Reading a Nanobody Interface on a Ferredoxin Subunit, One Mutation at a Time

The target is the ferredoxin subunit of a non-heme iron oxygenase, and the sequence shown may be only one domain of it. Ferredoxins of this kind pass electrons to their partner oxygenase.

Target sequence: MEGVMEYKRVARVTDLPPGQRLAVWISGVKVMLVNVDGNIFAVDEQCTHMRCSLLTGALRGTIISCPCHLAEFDLRDGKVLKGPATVALPTYKVKIEGDEILVEEKPPEIV

The site is built mostly from strands. Target residues Val10, Ala11, Leu22, Ala23, Val24 and Trp25 offer greasy surface, and Leu55 adds more from a nearby loop. Around them lie charged residues: Asp15, which is negative, and Arg12, Arg21 and Lys30, which are positive. A binder here has to cover the greasy surface while also answering the charges and the exposed backbone.

The binder is a nanobody, a single antibody domain that grips its target mainly through three loops, called CDR1, CDR2 and CDR3. Its residues are numbered sequentially along the chain, not by an antibody scheme.

Starting binder: QVQLVESGGGSVQAGGSLRLSCAASGSISRIDDFGWYRQAPGKQRELVAAIDYPGGTNYADFVKGRFTISRDNAKNTVYLQMNSLKPEDTAVYYCKAEGYDLGPPPTYSEYWGQGTQVTVSS

Structure prediction before any mutation:
Amino acid sequence: MEGVMEYKRVARVTDLPPGQRLAVWISGVKVMLVNVDGNIFAVDEQCTHMRCSLLTGALRGTIISCPCHLAEFDLRDGKVLKGPATVALPTYKVKIEGDEILVEEKPPEIV
Amino acid sequence: QVQLVESGGGSVQAGGSLRLSCAASGSISRIDDFGWYRQAPGKQRELVAAIDYPGGTNYADFVKGRFTISRDNAKNTVYLQMNSLKPEDTAVYYCKAEGYDLGPPPTYSEYWGQGTQVTVSS
């Protein structure tokens, strides 16, 4: 069904400088936006291992480390690069329209 | 450091209203997320409402449209308008703020207020 992929305006590009993160609420899910050298990625804010927040994790290029057990994920596609996590981060498509950041709206897995 | 000061709690009869406020001050560059949480005696602390920097909101299911969260970014202040209060809303209400502090390097941190008592009598 083509109508399930809707985008929500969630932030302004000027609110998210390069190297920074911003948490936004999308349909009951806290989504982490990350600006890496002008490229904006959107992923679930929680590590898939133990649900620790990634907001405080180290960022190196497009690689985010979970601060709890040092799992590593690629922000571009959510792939696990280093355990103990074994499940990829959910990612969200991002559009930039002028100064507006739009992110695909997905329903929560558990409703 | 960052201080959160809650106000507006108190006692009210069932069906009444209260407006909570929480002002953030100190060495923080921007509050990204504000939240209101509550804890009744013998229960775990639970989310009531949260609001992100651009104004997106999340409400717990038990709110059912009775409460409204809002923020004033110029004042670094978050509000909770609580209408149609019920005795089961009796709890200590806590403000939470999170975002980047002004350290070298800036660190994403969370901060909590001391809480304000809300008591709803039948």

In the starting model, CDR1 places Arg30 at the backbone of target Asp15, Asp32 against Leu22, and Asp33 beside Trp25 and Lys30. CDR2 covers Trp25 with Ala50, Asp52 and Asn58, while Tyr53 and Pro54 reach Asp15, Val10 and Ala11. In CDR3, Glu98 pairs with Lys30, Tyr100 meets Arg21, and Tyr108 covers Leu55.

The structures, and the effect of every sequence change, are inferred by a structure prediction model; none of this is measured. Each step below changes the template, meaning the best design so far, and a change is kept only if it is predicted to improve on it.

The first step is a single mutation in CDR2. Binding affinity following p.Asp52Met is predicted to turn out much lower, so the template stays as it is. In the template, Asp52 lies against target Val24 and Trp25 and hydrogen-bonds to the backbone of Trp25. The model finds no reliable placement for the variant, so its new contacts cannot be read. A likely reason for the loss is that methionine's side chain is greasy and cannot replace that hydrogen bond.

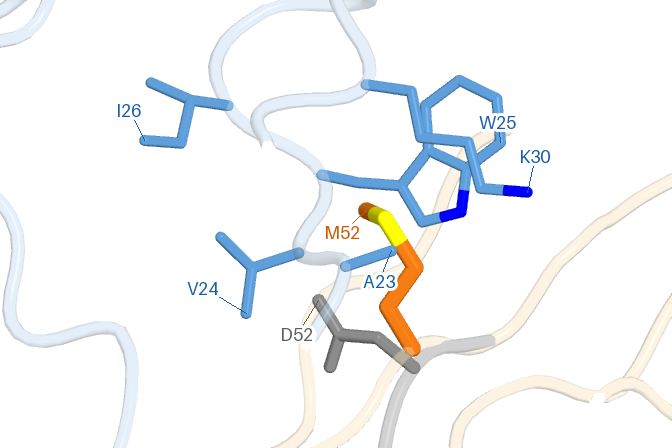
p.Asp52Met near target Val24, Trp25 and Lys30, with the old side chain in gray, the new one in orange, the target's residues in blue, and the variant laid onto the earlier design's pose. Dashes in these pictures mark polar contacts in a single prediction; the text counts only contacts that most of the models share.

The next step combines four mutations. The model estimates that p.Arg30Leu, p.Tyr53Val, p.Gly56Ala and p.Tyr108Asn together strongly diminish binding, and the template is unchanged. Arg30 hydrogen-bonds to the backbone of Asp15, Tyr53 lies against the same target residue, Gly56 only grazes Trp25, and Tyr108 covers Leu55. The variant's pose is too uncertain to show what replaces these contacts. Three of the four changes shorten or trim a contacting side chain, which may matter, but the step cannot say which one does the harm.

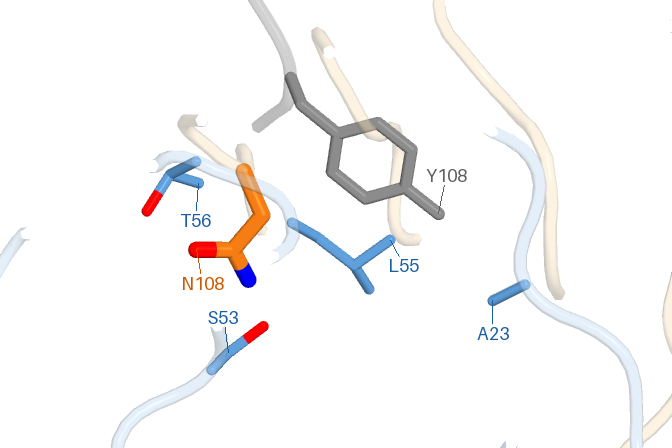
p.Tyr108Asn near target Leu55 and Thr56, with the variant laid onto the earlier design's pose.

A single CDR2 mutation follows. As a variant of the template, p.Asn58Leu is predicted to be a much weaker binder of the target, and it is set aside. Asn58 rests against target Trp25. Leucine is similar in size but has no polar group, so the loss suggests that polarity matters at this position. That remains an inference, because the variant has no dependable pose and the template shows no hydrogen bond from Asn58.

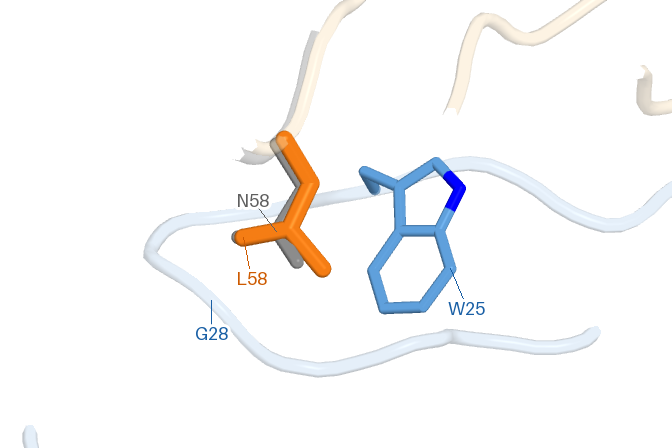
p.Asn58Leu near target Trp25 and Gly28.

The next step spans CDR2 and CDR3. Judged against the template, p.Asp52Glu, p.Tyr53Glu, p.Thr57Lys and p.Tyr100Val together are expected to confer much diminished binding, so none is kept. Asp52 holds the backbone of Trp25, Tyr53 lies against Asp15, Thr57 lightly touches Trp25, and Tyr100 both covers Arg21 and hydrogen-bonds to its backbone. New contacts cannot be read with confidence. One plausible problem is p.Tyr53Glu, which would bring a negative charge towards the negative Asp15, but the four effects are not separated.

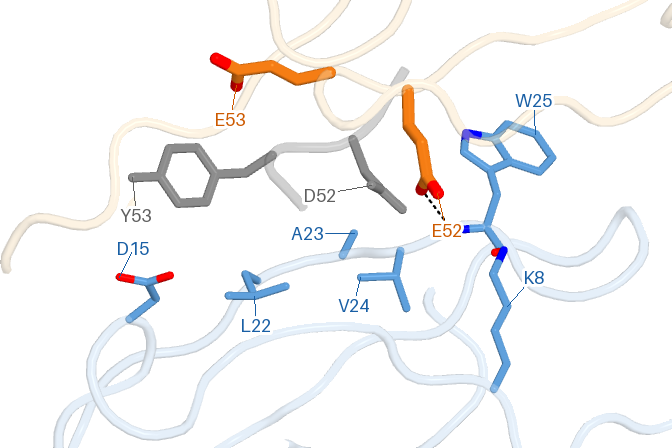
p.Asp52Glu and p.Tyr53Glu near target Asp15, Val24 and Trp25.

Now Arg30, in CDR1, changes alone. Binding affinity following p.Arg30Phe is predicted to turn out much lower, and the template keeps its arginine. Arg30 hydrogen-bonds to the backbone of target Asp15. Phenylalanine is large and aromatic but has neither the charge nor the hydrogen-bonding groups of arginine, which probably explains the loss. The model gives no trustworthy pose in which to check this.

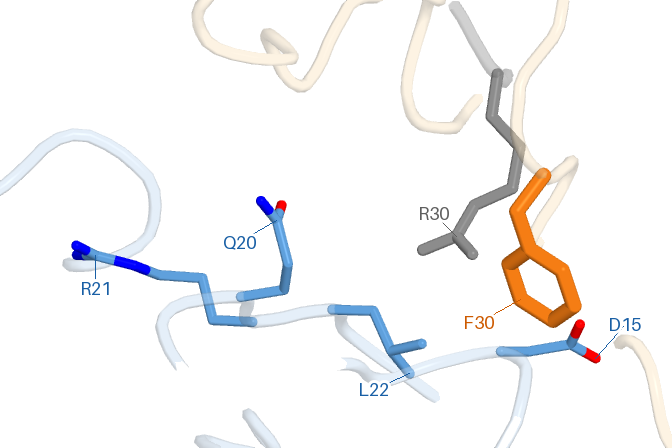
p.Arg30Phe near target Asp15, Arg21 and Leu22.

The next step touches all three loops. The model estimates that p.Asp33Asn, p.Ala50His, p.Tyr53Arg and p.Tyr100Asn together diminish binding, a plain loss, though not among the largest. The template is retained. Asp33 hydrogen-bonds to Trp25 and forms a salt bridge with Lys30, Ala50 sits against Trp25, Tyr53 meets Asp15, and Tyr100 meets Arg21. Asparagine has no charge to pair with Lys30, so p.Asp33Asn may contribute, but with four changes and an unsettled pose the blame cannot be assigned.

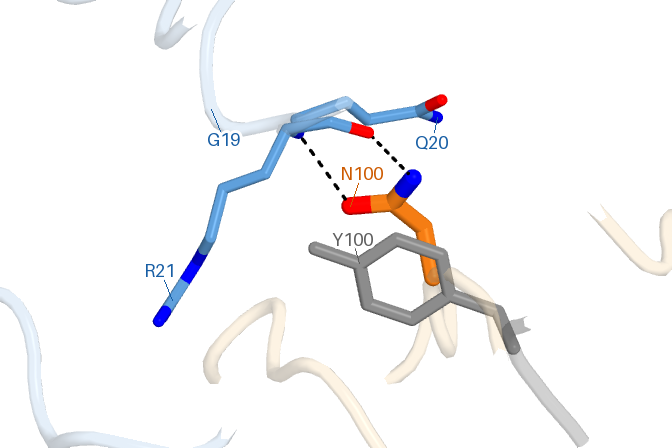
p.Tyr100Asn near target Gln20 and Arg21.

Another four mutations come next, in CDR1 and CDR2. As a variant of the template, the design with p.Asp32Glu, p.Asp52Glu, p.Tyr53Asn and p.Pro54Leu is predicted to be a much weaker binder, so the template stands. Asp32 lies against Leu22, Asp52 holds the backbone of Trp25, Tyr53 lies against Asp15, and Pro54 covers Val10 and Ala11. Glutamate keeps aspartate's charge but is longer, so a poorer fit at the two aspartates is possible. The contacts of the variant are not resolved well enough to confirm it.

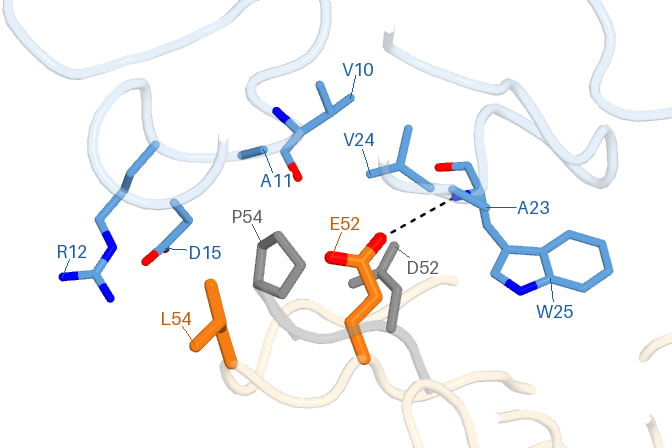
p.Asp52Glu and p.Pro54Leu near target Val10, Ala11, Val24 and Trp25.

The next step returns to Tyr108 in CDR3, this time alone. Judged against the template, p.Tyr108Glu is expected to confer diminished binding, and it is not carried forward. Tyr108 lays its aromatic ring against target Leu55. Glutamate offers a charged group in place of that ring, a poor match for a greasy leucine, and this is the likeliest reason for the loss. Again, the variant's own contacts are uncertain.

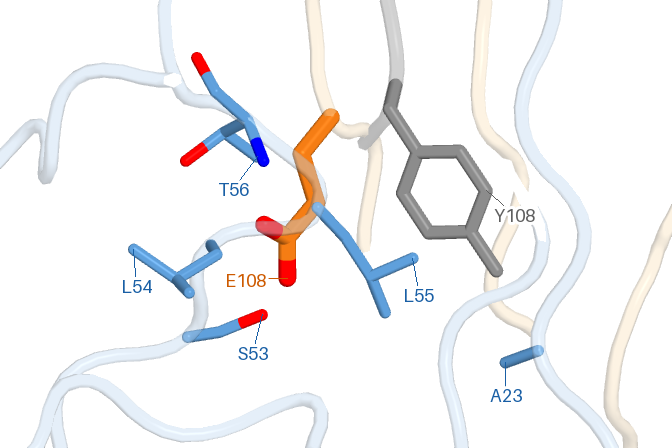
p.Tyr108Glu near target Leu54, Leu55 and Thr56, with the variant laid onto the earlier design's pose.

Tyr100, also in CDR3, is the next residue to change by itself. Binding affinity following p.Tyr100His is predicted to turn out higher, so histidine enters the template. Tyr100 covers target Arg21 and hydrogen-bonds to its backbone. His100 gives up that hydrogen bond but lies against both Gln20 and Arg21. The smaller, more polar ring may suit these polar neighbors better, though the contacts alone do not fully explain a gain that comes with a lost hydrogen bond.

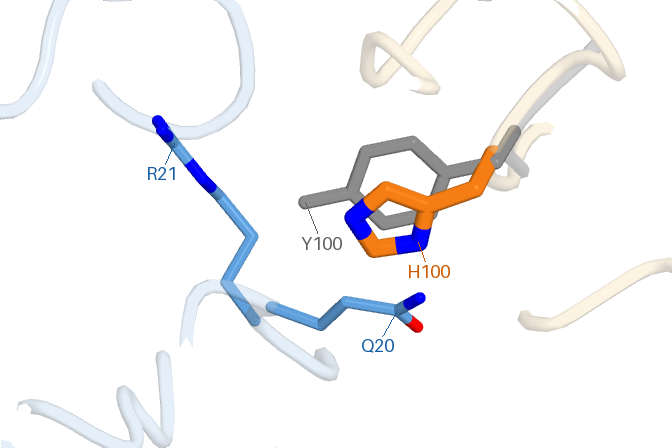
p.Tyr100His near target Gln20 and Arg21.

The following step starts from the template with His100. The model estimates that p.Asp32Leu, p.Asp33Glu, p.His100Thr and p.Asp101Ser together strongly diminish binding, and all four are dropped. Asp32 lies against Leu22, Asp33 engages Trp25 and Lys30, and His100 covers Gln20 and Arg21, while Asp101 has no steady contact with the target. Threonine lacks histidine's ring and so offers less surface, which may be part of the problem. The pose is unreliable and the changes are not tested apart.

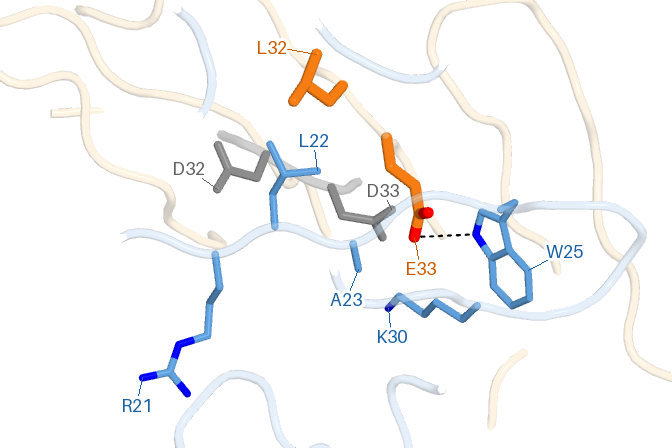
p.Asp33Glu and p.Asp32Leu near target Leu22, Trp25 and Lys30.

Next comes Pro54, in CDR2. As a variant of the template, p.Pro54Tyr is predicted to be a stronger binder of the target, and it is carried forward. Pro54 covers only Val10 and Ala11. Tyr54 covers those two plus Leu22 and Val24, and it hydrogen-bonds to Asp15. Its neighbor Tyr53 loses its contact with Asp15 in the process. The likely advantage is that tyrosine joins a broad aromatic ring to a polar group, matching a greasy patch with a charged residue at its edge.

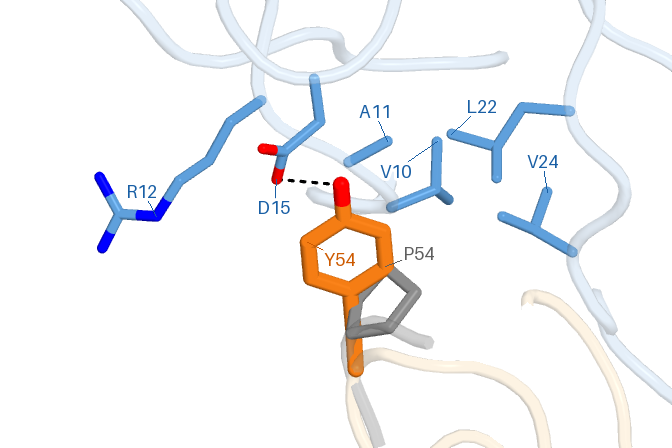
p.Pro54Tyr near target Val10, Ala11, Asp15, Leu22 and Val24.

Asp33 in CDR1 is now changed alone. Judged against the template, p.Asp33Met is expected to confer essentially no change in binding, so the template keeps Asp33. The contacts, however, change in kind. Asp33 hydrogen-bonds to Trp25 and forms a salt bridge with Lys30, whereas Met33 lies against Ala23, Val24, Trp25 and Lys30. Wider greasy contact probably makes up for the lost polar ones.

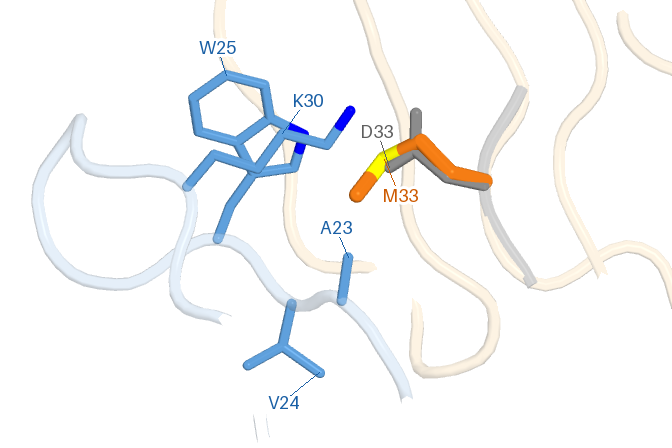
p.Asp33Met near target Ala23, Val24, Trp25 and Lys30.

The next step changes four residues, most of them near Lys30. Binding affinity following p.Asp33Ser, p.Asn58Ser, p.Lys96Asp and p.Glu98Met is predicted to turn out much lower, and the template is untouched. Asp33 and Glu98 both form salt bridges with Lys30, Asn58 lies against Trp25, and Lys96 places a like charge close to Lys30. Replacing Lys96 with aspartate removes that like charge, yet the set as a whole still loses. Giving up two negative partners of Lys30 may outweigh it, but no clear pose is available to test the idea.

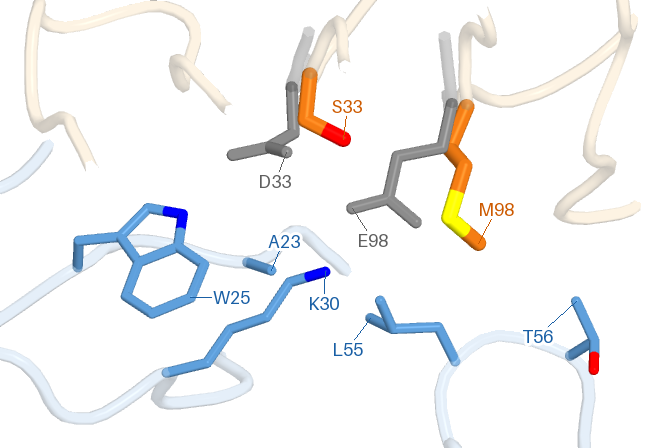
p.Glu98Met and p.Asp33Ser near target Trp25, Lys30 and Leu55.

Four more mutations follow, one in CDR2 and three in CDR3. The model estimates that p.Thr57Phe, p.Leu102Val, p.Pro104Gly and p.Pro105Gly together boost binding, and all four join the template. Phe57 only grazes Trp25, as Thr57 does, and position 102 has no steady contact before or after. Pro104 and Pro105 also lack steady contacts, but the backbone of Gly104 now hydrogen-bonds to Gln20, and Gly105 touches Gln20 lightly. His100 gains a hydrogen bond to the backbone of Arg21. Glycine is more flexible than proline, which may let the loop settle closer, though the gain belongs to the set.

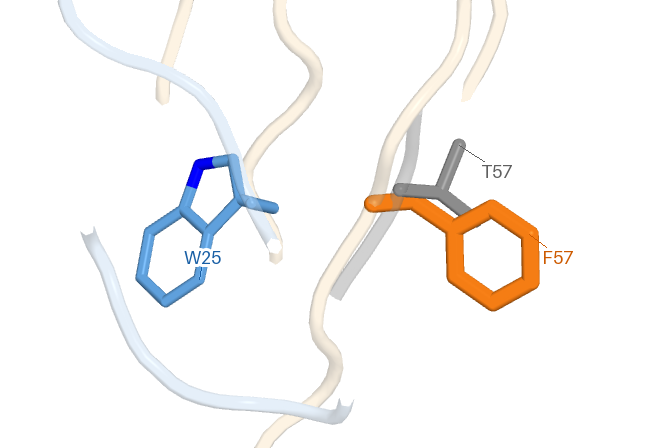
p.Thr57Phe near target Trp25.

A single CDR3 mutation is next. As a variant of the template, p.Ser109Gly is predicted to be a weaker binder of the target, so Ser109 stays. The serine only brushes target Thr56, and glycine, with no side chain, loses even that. Elsewhere, Tyr54 gains contact with Val24 while His100 no longer lies against Arg21. The lost contact at His100 may account for more of the drop than Ser109's own slight touch.

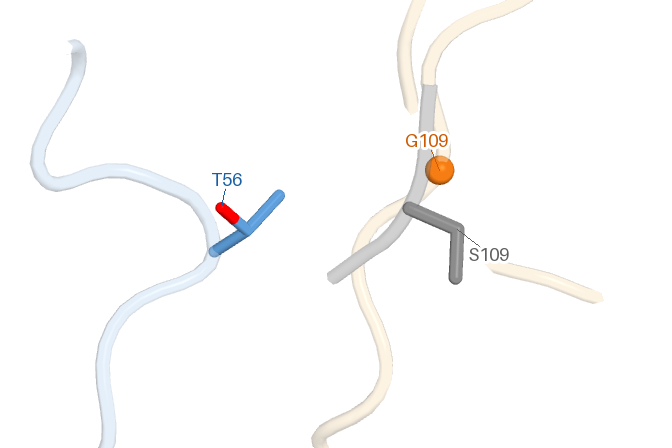
p.Ser109Gly near target Thr56.

The following step alters Arg30, Tyr54 and the two glycines. Judged against the template, p.Arg30Asn, p.Tyr54Ile, p.Gly104Ala and p.Gly105Asp together are expected to confer much diminished binding, and none is adopted. In the template, Arg30 also forms a salt bridge with Asp15, and Tyr54 covers Val10, Ala11, Arg12 and Asp15 while hydrogen-bonding to Asp15. Asn30 makes no steady contact, Ile54 keeps only Val10, and the hydrogen bond from the backbone at position 104 to Gln20 disappears. Tyr53 picks up Ala11 and a hydrogen bond to Asp15, which evidently does not compensate. The loss fits the many missing contacts, but cannot be divided among the mutations.

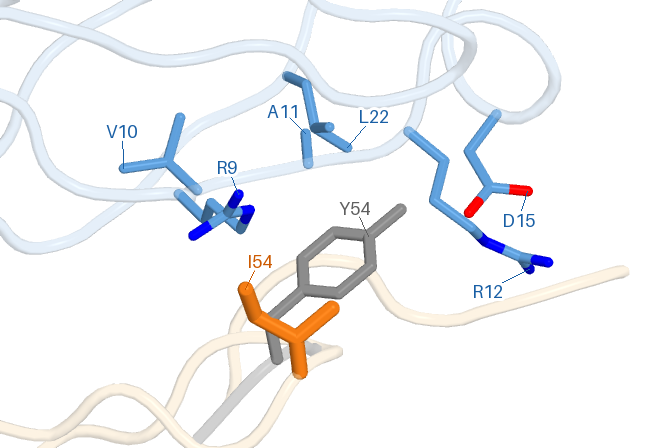
p.Tyr54Ile near target Val10, Ala11, Arg12 and Asp15.

The best design overall is therefore the template that carries p.Tyr100His, p.Pro54Tyr, p.Thr57Phe, p.Leu102Val, p.Pro104Gly and p.Pro105Gly. It is predicted to bind far better than the starting binder, though whether it binds in reality is unknown.

Final binder: QVQLVESGGGSVQAGGSLRLSCAASGSISRIDDFGWYRQAPGKQRELVAAIDYYGGFNYADFVKGRFTISRDNAKNTVYLQMNSLKPEDTAVYYCKAEGHDVGGGPTYSEYWGQGTQVTVSS

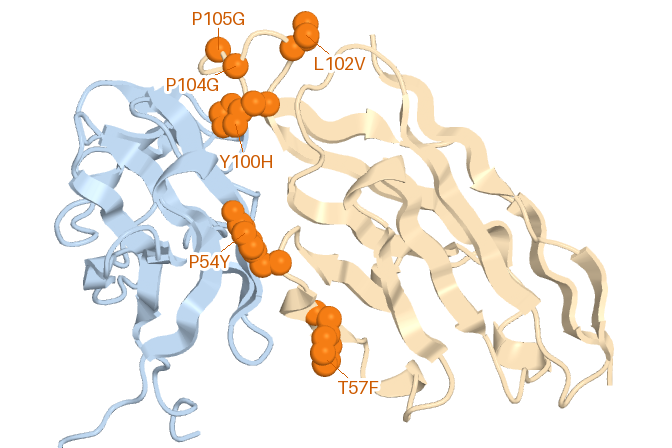
The whole final complex, with the target in pale blue, the binder in pale orange, and the side chains that differ from the start as orange spheres.

What does this target want from a binder? Around Trp25, the predictions favor a compact, polar CDR2. Asp52 is best kept, since methionine alone costs a great deal and glutamate appears only in losing sets. Asn58 is also best kept, since leucine alone fares much worse, and serine fails as part of a group.

At Asp15, the predictions favor a long, positive side chain at position 30. Phenylalanine alone is much worse there, and leucine and asparagine both appear in sets that lose heavily. Position 54 favors tyrosine, which covers the patch around Val10 and Ala11 and also reaches Asp15. Leucine and isoleucine occur there only in losing combinations, so their own effects stay uncertain.

On the CDR3 side, histidine at position 100 is preferred to tyrosine beside Gln20 and Arg21, while valine, asparagine and threonine are seen only in losing groups. Position 108 wants an aromatic ring over Leu55, and a charge there is best avoided. Ser109 is worth keeping despite its slight contact. Glycines at 104 and 105 come with a gain, but only as part of a set.

Near Lys30, position 33 is more forgiving than it looks: aspartate and methionine are predicted to do equally well, one through charge and the other through greasy contact. Glu98 offers Lys30 a matching charge and is sensible to keep, although it is never tested alone. The broader lesson is to match each part of the surface in kind, and to treat any verdict on a group of mutations as a verdict on the group.